Target, a DUF7674 domain-containing protein from Candidatus Methanoperedens nitroreducens: MIYCEIVNILLGRFPHYLASSEIEHCDFDLPHVVYANFGRYFNRIVSEANNPISNPEIVEICKFLDEMAVSEDKNVVDLLGAGFFEAVISDKKPTVEKSLKTLNALLHEDAKRVLKQVAE

Starting antibody Fv, numbered sequentially along each chain: VH: DVKLVESGGGLVKPGGSLKLSCAASGFTFSYYAMSWVRQTPEKRLEWVAIIFGDGDTKYYSDSVKGRFTISRDNAKNTLYLQMSSLKSEDTAMYYCTRQNIGRRISKGMDYWGQGTSVTVSS VL: DIQMTQSPASLSASVGETVTITCRASGNIENFLAWYQQKQGKSPQLLVYNASKLADGVPSRFSGSGSGTQYSLKINSLQPEDFGSYYCQHQGKFLSTFGGGTKLEIK

This is the structural model for those sequences.
């Protein structure tokens, strides 16, 4: 997983995000903007889900975040924290609490470590 | 090395059916959207269909919509094209391509297979 | 739907000459344009992406340019291996459209 391909990989893997309102006017040349809006997309689908931890798309997103967390490309790991997780925690309190609960249930230790660094 | 290898082409009568396969290797298959592109006897390139890495999100050209079905098996690293109600204008070389979506590195179709030939003839 | 108009349909040139192939889009495609080269009996290969960026291993005698609705592929100092067919492609969000192609022949 390499930083220069990370936007393409995201949009190829998650077409529902590609079709969403969160990315509609996004500059795809700015990975941090794309991944920040993906964090807002994640918050929305978690808030709408009755049981987020059994939602297939939410589970697949968390697997993808785990793959980012173990990338040998440090810019990918930085993007996970400063792009995605930063956006997740920058929402309204009830939304953030539900998303953090979901992430803590589904992520492996490497991704949780990145999340803890951003939340502190 | 990225490799895409098509198979399943052949000669078929109008109204018939064929299923094409594309074996992929050398990359994480589920990360990428995949497309079929065909080249007519007149050497025109025509995009046929795309399927995203989720395996469920699909788009078709108007010329094949309702007759062709794109699918993939991410566990087997294989792309498929089920062709039905074939017409003479479907005669072409069919290529499997890896499709890029990202804007900054919008490489289009960066890898192509060798193609498999489909002839629809009475 | 975006339509791509590619010209010329065929072109004859000698080794060492410089040629230009053009592609016009029916609307602004924001540099989401690729060029493909196809040699006789081979599959197409990516040549240029994002309108002006060379794919890996492509000689610097190739260059892409343009913006908005008008795009060009320039080949400086033609070599024998450059003869074949060239296609432009617009990559939409979900759909793709190819130009009609240009056959580049010796002489």
């Amino acid at each position: 997983m390499i930083y220069c391909e990370i936007v393409n990989i995201l949009l190829g893997r998650f077409p529902h995000y590609l079709a969403s309102s969160e990315i509609e006017h996004c500059d795809f040349d700015l990975p941090h903007v794309v991944y920040a809006n993906f964090g807002r997309y994640f918050n929305r689908i978690v808030s709408e889900a009755n049981n987020p931890i059994s939602n297939p798309e939410i589970v697949e997103i968390c697997k993808f975040l785990d793959e980012m967390a173990v990338s040998e490309d440090k810019n990918v790991v930085d993007l996970l924290g400063a792009g995605f997780f930063e956006a997740v925690i920058s929402d309204k309190k009830p939304t953030v609490e539900k998303s953090l609960k979901t992430l803590n249930a589904l992520l492996h230790e490497d991704a949780k470590r990145v999340l803890k660094q951003v939340a502190e | 090395d990225v490799k895409l290898v098509e198979s399943g082409g052949g000669l078929v009568k109008p109204g018939g059916s064929l299923k094409l396969s594309c074996a992929a290797s050398g990359f994480t298959f589920s990360y990428y959207a995949m497309s079929w592109v065909r080249q007519t006897p007149e050497k025109r390139l025509e995009w046929v269909a795309i399927i995203f890495g989720d395996g469920d999100t699909k788009y078709y050209s108007d010329s094949v919509k309702g007759r062709f079905t794109i699918s993939r098996d991410n566990a087997k690293n294989t792309l498929y094209l089920q062709m039905s109600s074939l017409k003479s204008e479907d005669t072409a070389m069919y290529y499997c391509t890896r499709q890029n979506i990202g804007r900054r590195i919008s490489k289009g179709m960066d890898y192509w297979g060798q193609g498999t030939s489909v002839t629809v003839s009475s | 739907d975006i339509q791509m108009t590619q010209s010329p349909a065929s072109l004859s040139a000698s080794v060492g000459e410089t040629v230009t192939i053009t592609c016009r889009a029916s609307g602004n495609i924001e540099n989401f344009l690729a060029w493909y080269q196809q040699k006789q009996g081979k599959s197409p290969q990516l040549l240029v992406y994002n309108a002006s960026k060379l794919a890996d291993g492509v000689p610097s005698r190739f260059s892409g340019s343009g913006s908005g609705t008008q795009y060009s592929l320039k080949i400086n100092s033609l070599q024998p291996e450059d003869f074949g067919s060239y296609y432009c492609q617009h990559q939409g969000k979900f759909l793709s459209t190819f130009g009609g192609g240009t056959k580049l022949e010796i002489k």

All structures and binding effects described here are computational predictions, not measurements.

## Trial 1: position 32

Heavy-chain Y32->V replaces a CDR-H1 tyrosine that hydrogen-bonds to target E5. The mutation is predicted to be deleterious, and the starting design remains the incumbent. The variant cannot be placed reliably on the target. Valine is short and lacks a hydroxyl, so loss of the E5 bond is a plausible cause.

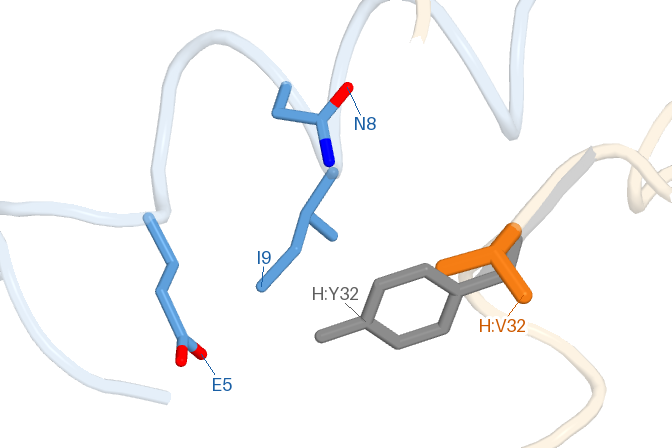
Heavy-chain Y32->V near target E5, N8 and I9, with the old side chain gray, the new one orange and target residues blue. Dashes in these pictures mark polar contacts in a single prediction; the text counts only contacts that most of the models share.

## Trial 2: positions 31, 32 and 93

This trial combines heavy-chain Y31->F/Y32->P with light-chain K93->I. Y31 lies against target M1, I9 and E67 and hydrogen-bonds to E67; Y32 bonds to target E5, and K93 to the backbone of target L18. The set is predicted to be strongly deleterious, and no dependable binding mode emerges. Each mutation removes a polar group, but their effects cannot be separated.

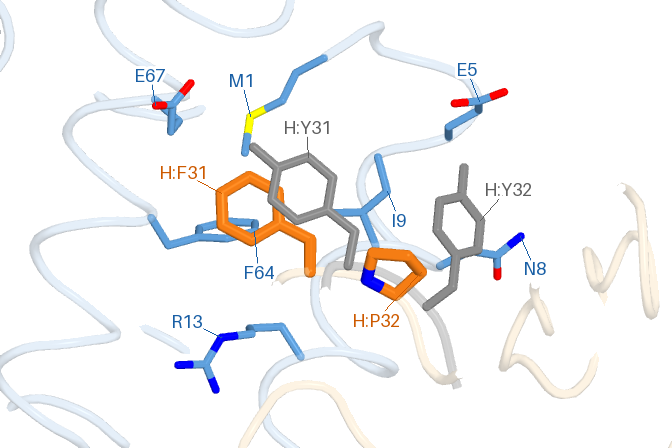
Heavy-chain Y31->F/Y32->P with target M1, E5, I9 and E67.

## Trial 3: position 99

Heavy-chain Q99->P alters a CDR-H3 residue that only grazes target N8. Predicted to be strongly beneficial, it becomes the incumbent. Proline is just as peripheral, but heavy-chain Y31 gains a backbone-to-backbone hydrogen bond with target R13 and Y32 settles against target I9, while heavy-chain N100 loses its bond to N8. Proline restricts the backbone and may hold the loop in a shape that seats the neighboring residues better.

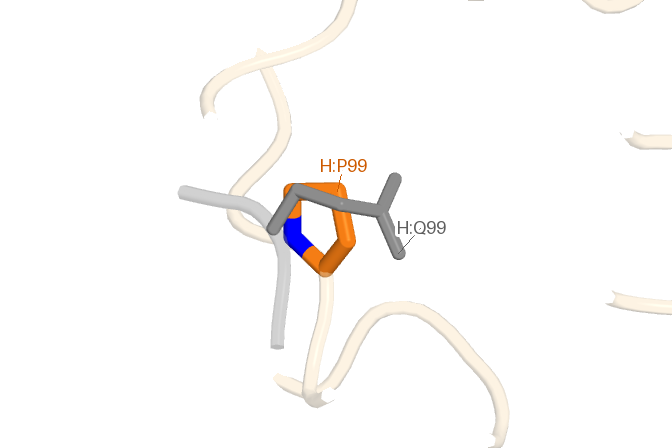
Heavy-chain Q99->P, with no target residue near enough to draw.

## Trial 4: position 32

Heavy-chain Y32->F removes the hydroxyl from a residue that bonds to target E5 and rests on I9. This is predicted to be deleterious. The ring keeps I9, but the E5 bond disappears, and heavy-chain Y31 loses contact with target F64. Together with the valine result, this suggests that the position needs a donor able to reach the glutamate.

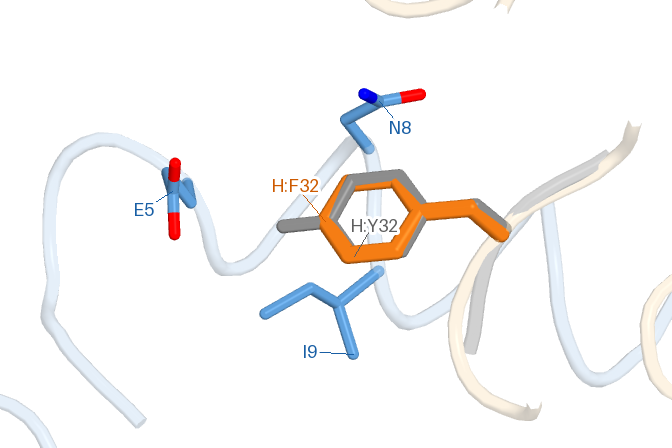
Heavy-chain Y32->F beside target E5, N8 and I9.

## Trial 5: position 52

In CDR-H2, heavy-chain F52->L replaces a ring that covers target G12, P15 and L18. The prediction is strongly deleterious, with the binding geometry left uncertain. Glycine and proline offer a surface well suited to a flat ring, which branched leucine probably cannot cover as well.

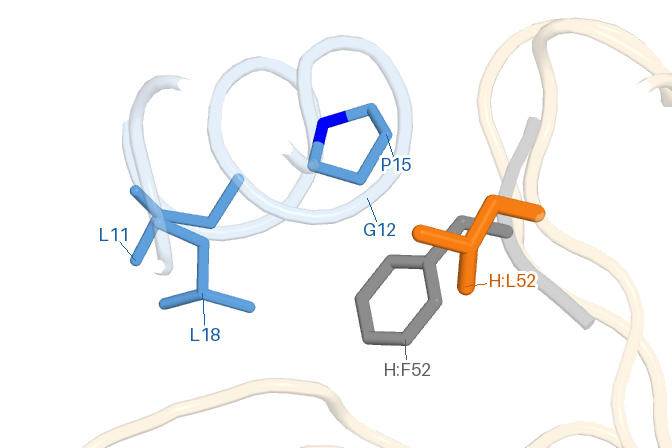
Heavy-chain F52->L with target L11, G12, P15 and L18.

## Trial 6: position 104

Heavy-chain R104->K changes a CDR-H3 residue that has a backbone hydrogen bond to target D29. The exchange is predicted to be beneficial and is carried forward. Lysine lies against D29 without that bond and keeps a positive charge near this acidic loop. The contacts do not explain the gain.

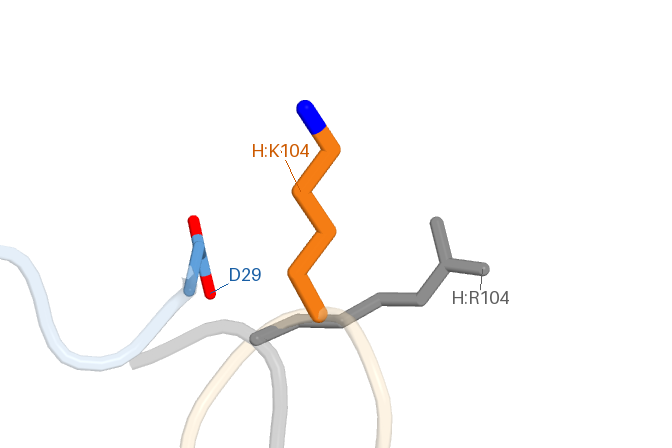
Heavy-chain R104->K next to target D29.

## Trial 7: position 105

Heavy-chain I105->S shrinks a side chain in marginal contact with target C4 and D29. Its effect is predicted to be neutral, so the incumbent keeps isoleucine. Serine hydrogen-bonds to the C4 backbone and touches target E5. The new bond may merely repay the cost of stripping water from the polar groups.

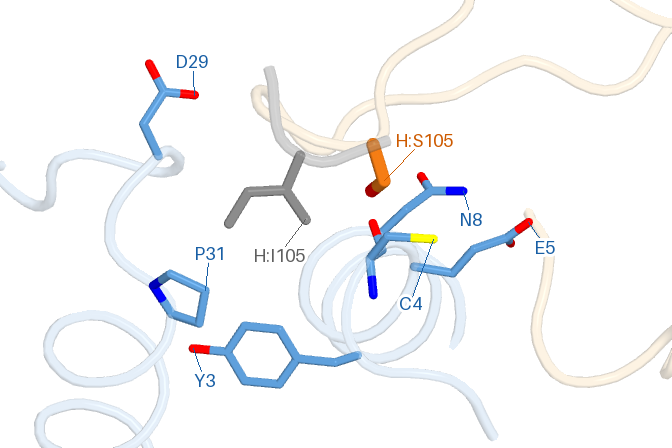
Heavy-chain I105->S among target C4, E5, N8 and D29.

## Trial 8: positions 31 and 94

Heavy-chain Y31->W is paired with light-chain F94->N. Y31 contacts target M1, I9, R13 and E67, while F94, in CDR-L3, rests on target L18 and A19. The pair is predicted to be strongly deleterious. Tryptophan retains the M1, I9 and E67 packing but loses the bonds to R13 and E67. Asparagine makes no lasting contact, and light-chain K93 also leaves L18. New contacts, from light-chain K53 to target D29 and heavy-chain Y32 to target N8, do not compensate. Uncovering hydrophobic L18 may contribute, although neither mutation is isolated.

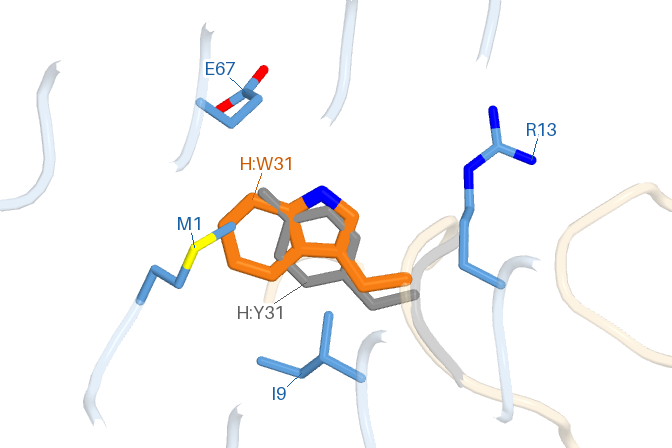
Heavy-chain Y31->W with target M1, I9, R13 and E67.

## Trial 9: positions 31 and 57

Heavy-chain Y31->F/T57->L removes the hydroxyl that bonds to target E67 and enlarges a CDR-H2 residue lying on target P15. A strongly deleterious effect is predicted, and the model finds no trustworthy arrangement of the complex. Leucine might crowd P15, but its part cannot be distinguished from that of phenylalanine.

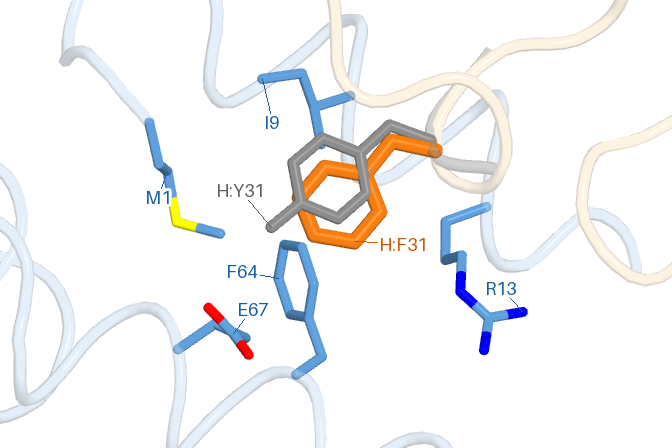
Heavy-chain Y31->F amid target M1, I9, R13, F64 and E67.

## Trial 10: positions 52, 93 and 94

Heavy-chain F52->Y and light-chain K93->W/F94->L alter residues that all touch target L18; F52 also covers G12 and P15, and F94 reaches A19. Together they are predicted to be strongly deleterious. Tyrosine and tryptophan preserve their predecessors' contacts, whereas leucine loses steady hold of the target. That loss is the visible difference, though a poor fit of either larger side chain could also matter.

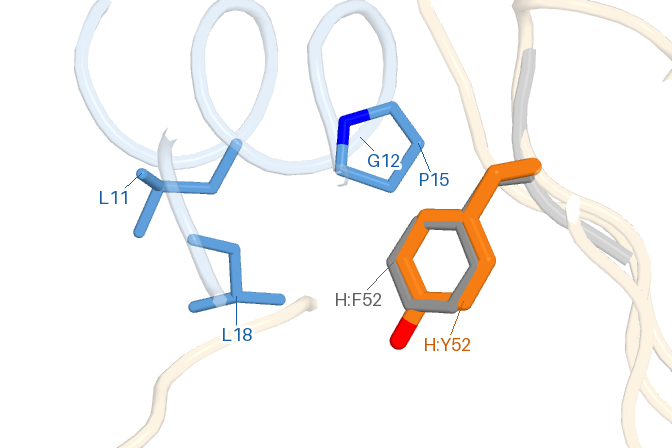
Heavy-chain F52->Y with target L11, G12, P15 and L18.

## Trial 11: positions 31 and 105

Heavy-chain Y31->D/I105->Y replaces the ring spanning target M1, I9, R13 and E67, along with the isoleucine that brushes target C4 and D29. The combination is predicted to be strongly deleterious. Aspartate touches I9 and forms a salt bridge with R13, but gives up M1 and brings negative charge close to E67. Y105 merely skims D29. Repulsion and lost aromatic packing plausibly outweigh the salt bridge.

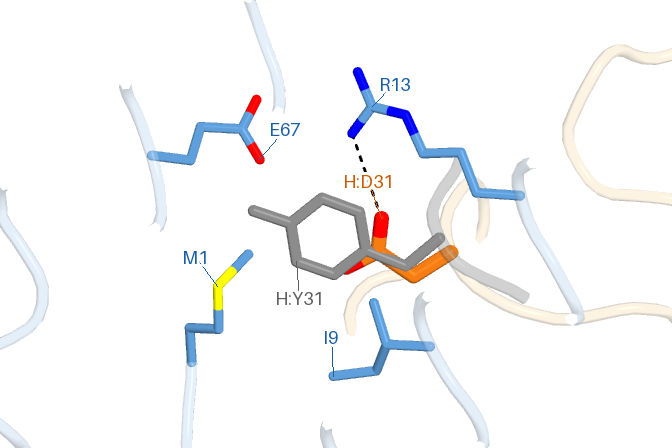
Heavy-chain Y31->D near target M1, I9, R13 and E67.

## Trial 12: position 30

Heavy-chain S30->Y enlarges a CDR-H1 residue that scarcely reaches target R13. The substitution is predicted to be deleterious. Tyrosine packs against R13 and hydrogen-bonds to target E67, so the contacts alone do not account for the result.

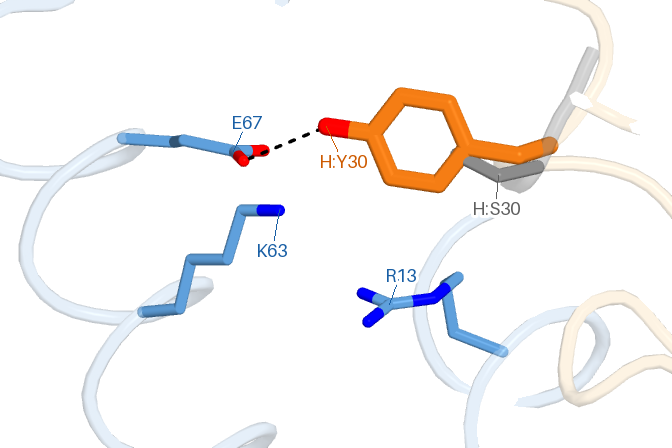
Heavy-chain S30->Y with target R13, K63 and E67.

## Trial 13: positions 100, 106 and 93

Heavy-chain N100->Q/S106->K accompanies light-chain K93->Y. N100 lightly touches target N8, S106 lightly touches C4 and E5, and K93 lies against L18. This set is predicted to be strongly deleterious, and its position on the target is unresolved. Every replacement is larger, so crowding is possible, but no single mutation can be blamed.

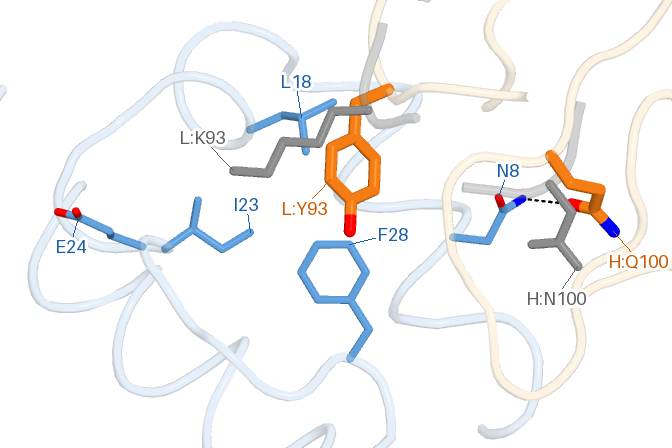
Light-chain K93->Y and heavy-chain N100->Q near target N8, L18, I23 and F28.

## Trial 14: positions 31 and 103

Heavy-chain Y31->F/R103->P removes a hydrogen bond to target E67 and a CDR-H3 salt bridge to target D29. The pair is predicted to be beneficial, and both mutations enter the incumbent. F31 keeps the tyrosine's packing and R13 backbone bond and adds target F64. P103 nestles against target L11, I23 and C26. Heavy-chain R98 gains a salt bridge with target E5 and Y32 reaches N8, while light-chain F94 loses target A19. Added nonpolar packing probably outweighs the lost polar bonds, though the credit cannot be divided. The Y31 hydroxyl appears dispensable in this setting.

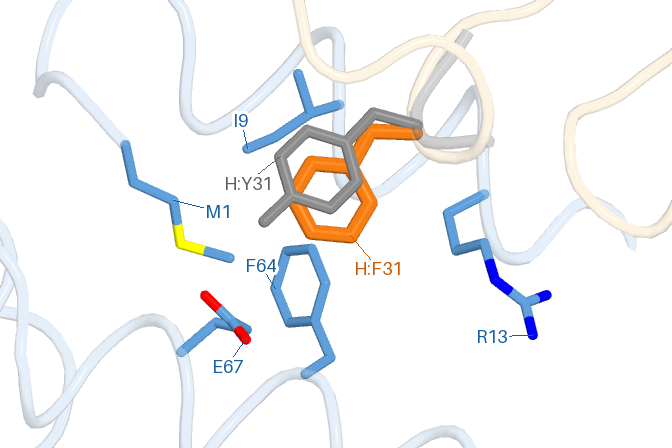
Heavy-chain Y31->F with target M1, I9, R13, F64 and E67.

## Trial 15: positions 101, 103 and 94

Heavy-chain I101->V/P103->I is combined with light-chain F94->L. I101 contacts target L11 and L18 and has a backbone bond to N8; P103 touches L11, I23 and C26, and F94 touches L18. The outcome is predicted to be strongly deleterious. Valine keeps N8 and L11 but falls short of L18, which leucine now only grazes. I103 trades I23 and C26 for target F28. The heavy-chain R98 bridge to E5 and Y32 contact with N8 also vanish. Hydrophobic character alone seems insufficient here without the matching length and shape.

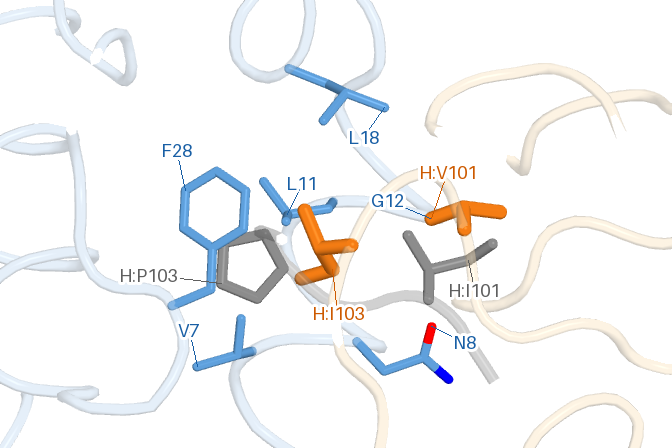
Heavy-chain I101->V/P103->I near target N8, L11, L18 and F28, with the old binder overlaid on the new pose.

## Trial 16: positions 30, 31 and 96

Heavy-chain S30->R/F31->W is joined by light-chain S96->A. S30 is barely in reach of target R13, F31 contacts M1, I9, R13, F64 and E67, and S96 has no persistent contact. These mutations are predicted to be beneficial, and all join the incumbent. R30 forms a salt bridge with E67. W31 hydrogen-bonds to E67 and keeps the R13 backbone bond, though it no longer packs against R13 or F64. A96 stays off the target. Pairing a positive charge and a donor with E67 is a likely source of the gain. Tryptophan's acceptance here also casts suspicion on light-chain F94->N in trial 8, although the backgrounds differ.

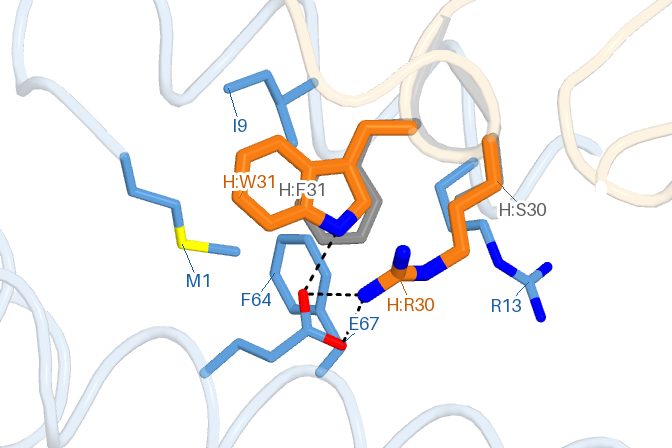
Heavy-chain S30->R/F31->W with target M1, I9, R13, F64 and E67.

## Trial 17: positions 32, 99 and 103

Heavy-chain Y32->F/P99->N/P103->Y replaces the tyrosine bonded to target E5, the proline skirting N8 and the proline now contacting L11, I23, C26, D29 and V34. The change is predicted to be strongly deleterious. F32 loses E5 and only brushes I9 and G12, and N99 has no steady contact. Y103 keeps I23 and C26 but loses L11 and V34. Heavy-chain I101 leaves L11 and L18, and K107 loses its salt bridge to D29. New hydrogen bonds, from heavy-chain N100 to N8 and from Y103 and K104 to D29, do not compensate. Removing the prolines may reshape CDR-H3, adding to the penalty already seen for Y32->F.

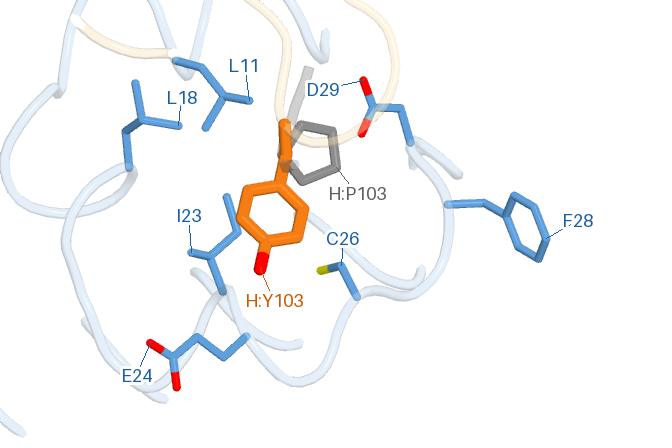
Heavy-chain P103->Y near target L11, I23, C26, F28 and D29.

## What the predictions favor

The best design is that of trial 16, which carries heavy-chain S30->R/Y31->W/Q99->P/R103->P/R104->K and light-chain S96->A. Its interface is modelled with confidence, and it is predicted to bind far better than the starting design.

Final sequence: VH: DVKLVESGGGLVKPGGSLKLSCAASGFTFRWYAMSWVRQTPEKRLEWVAIIFGDGDTKYYSDSVKGRFTISRDNAKNTLYLQMSSLKSEDTAMYYCTRPNIGPKISKGMDYWGQGTSVTVSS VL: DIQMTQSPASLSASVGETVTITCRASGNIENFLAWYQQKQGKSPQLLVYNASKLADGVPSRFSGSGSGTQYSLKINSLQPEDFGSYYCQHQGKFLATFGGGTKLEIK

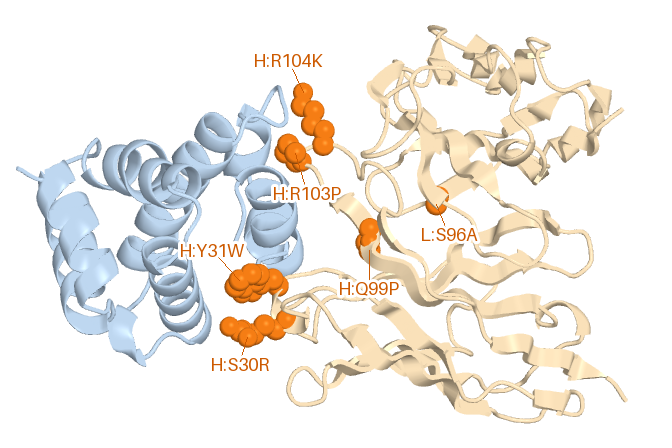
The final complex, with the target pale blue, the binder pale orange and side chains that differ from the start as orange spheres.

The predictions favor close nonpolar coverage of target L11, G12, P15, L18 and I23. Heavy-chain F52 supplies a flat ring, I101 the reach to span L11 and L18, and P103 a compact fit, while light-chain F94 and K93 flank L18. Heavy-chain position 31 suits an aromatic residue over target M1 and I9, and proline at 99 helps, probably through loop shape. Backbone hydrogen bonds from heavy-chain W31, G53 and I101 engage target R13, G12 and N8, respectively.

The target's acidic residues favor donors and positive charges from the heavy chain: Y32 and R98 at E5, R30 and W31 at E67, and K104 and K107 by D27 and D29. The predictions argue against removing the Y32 hydroxyl, replacing the F52 ring with leucine and, from combined mutations only, placing an acid near E67 or shortening the side chains around L18. Extra hydrogen bonds, as with heavy-chain Y30 and S105, do not by themselves improve predicted binding.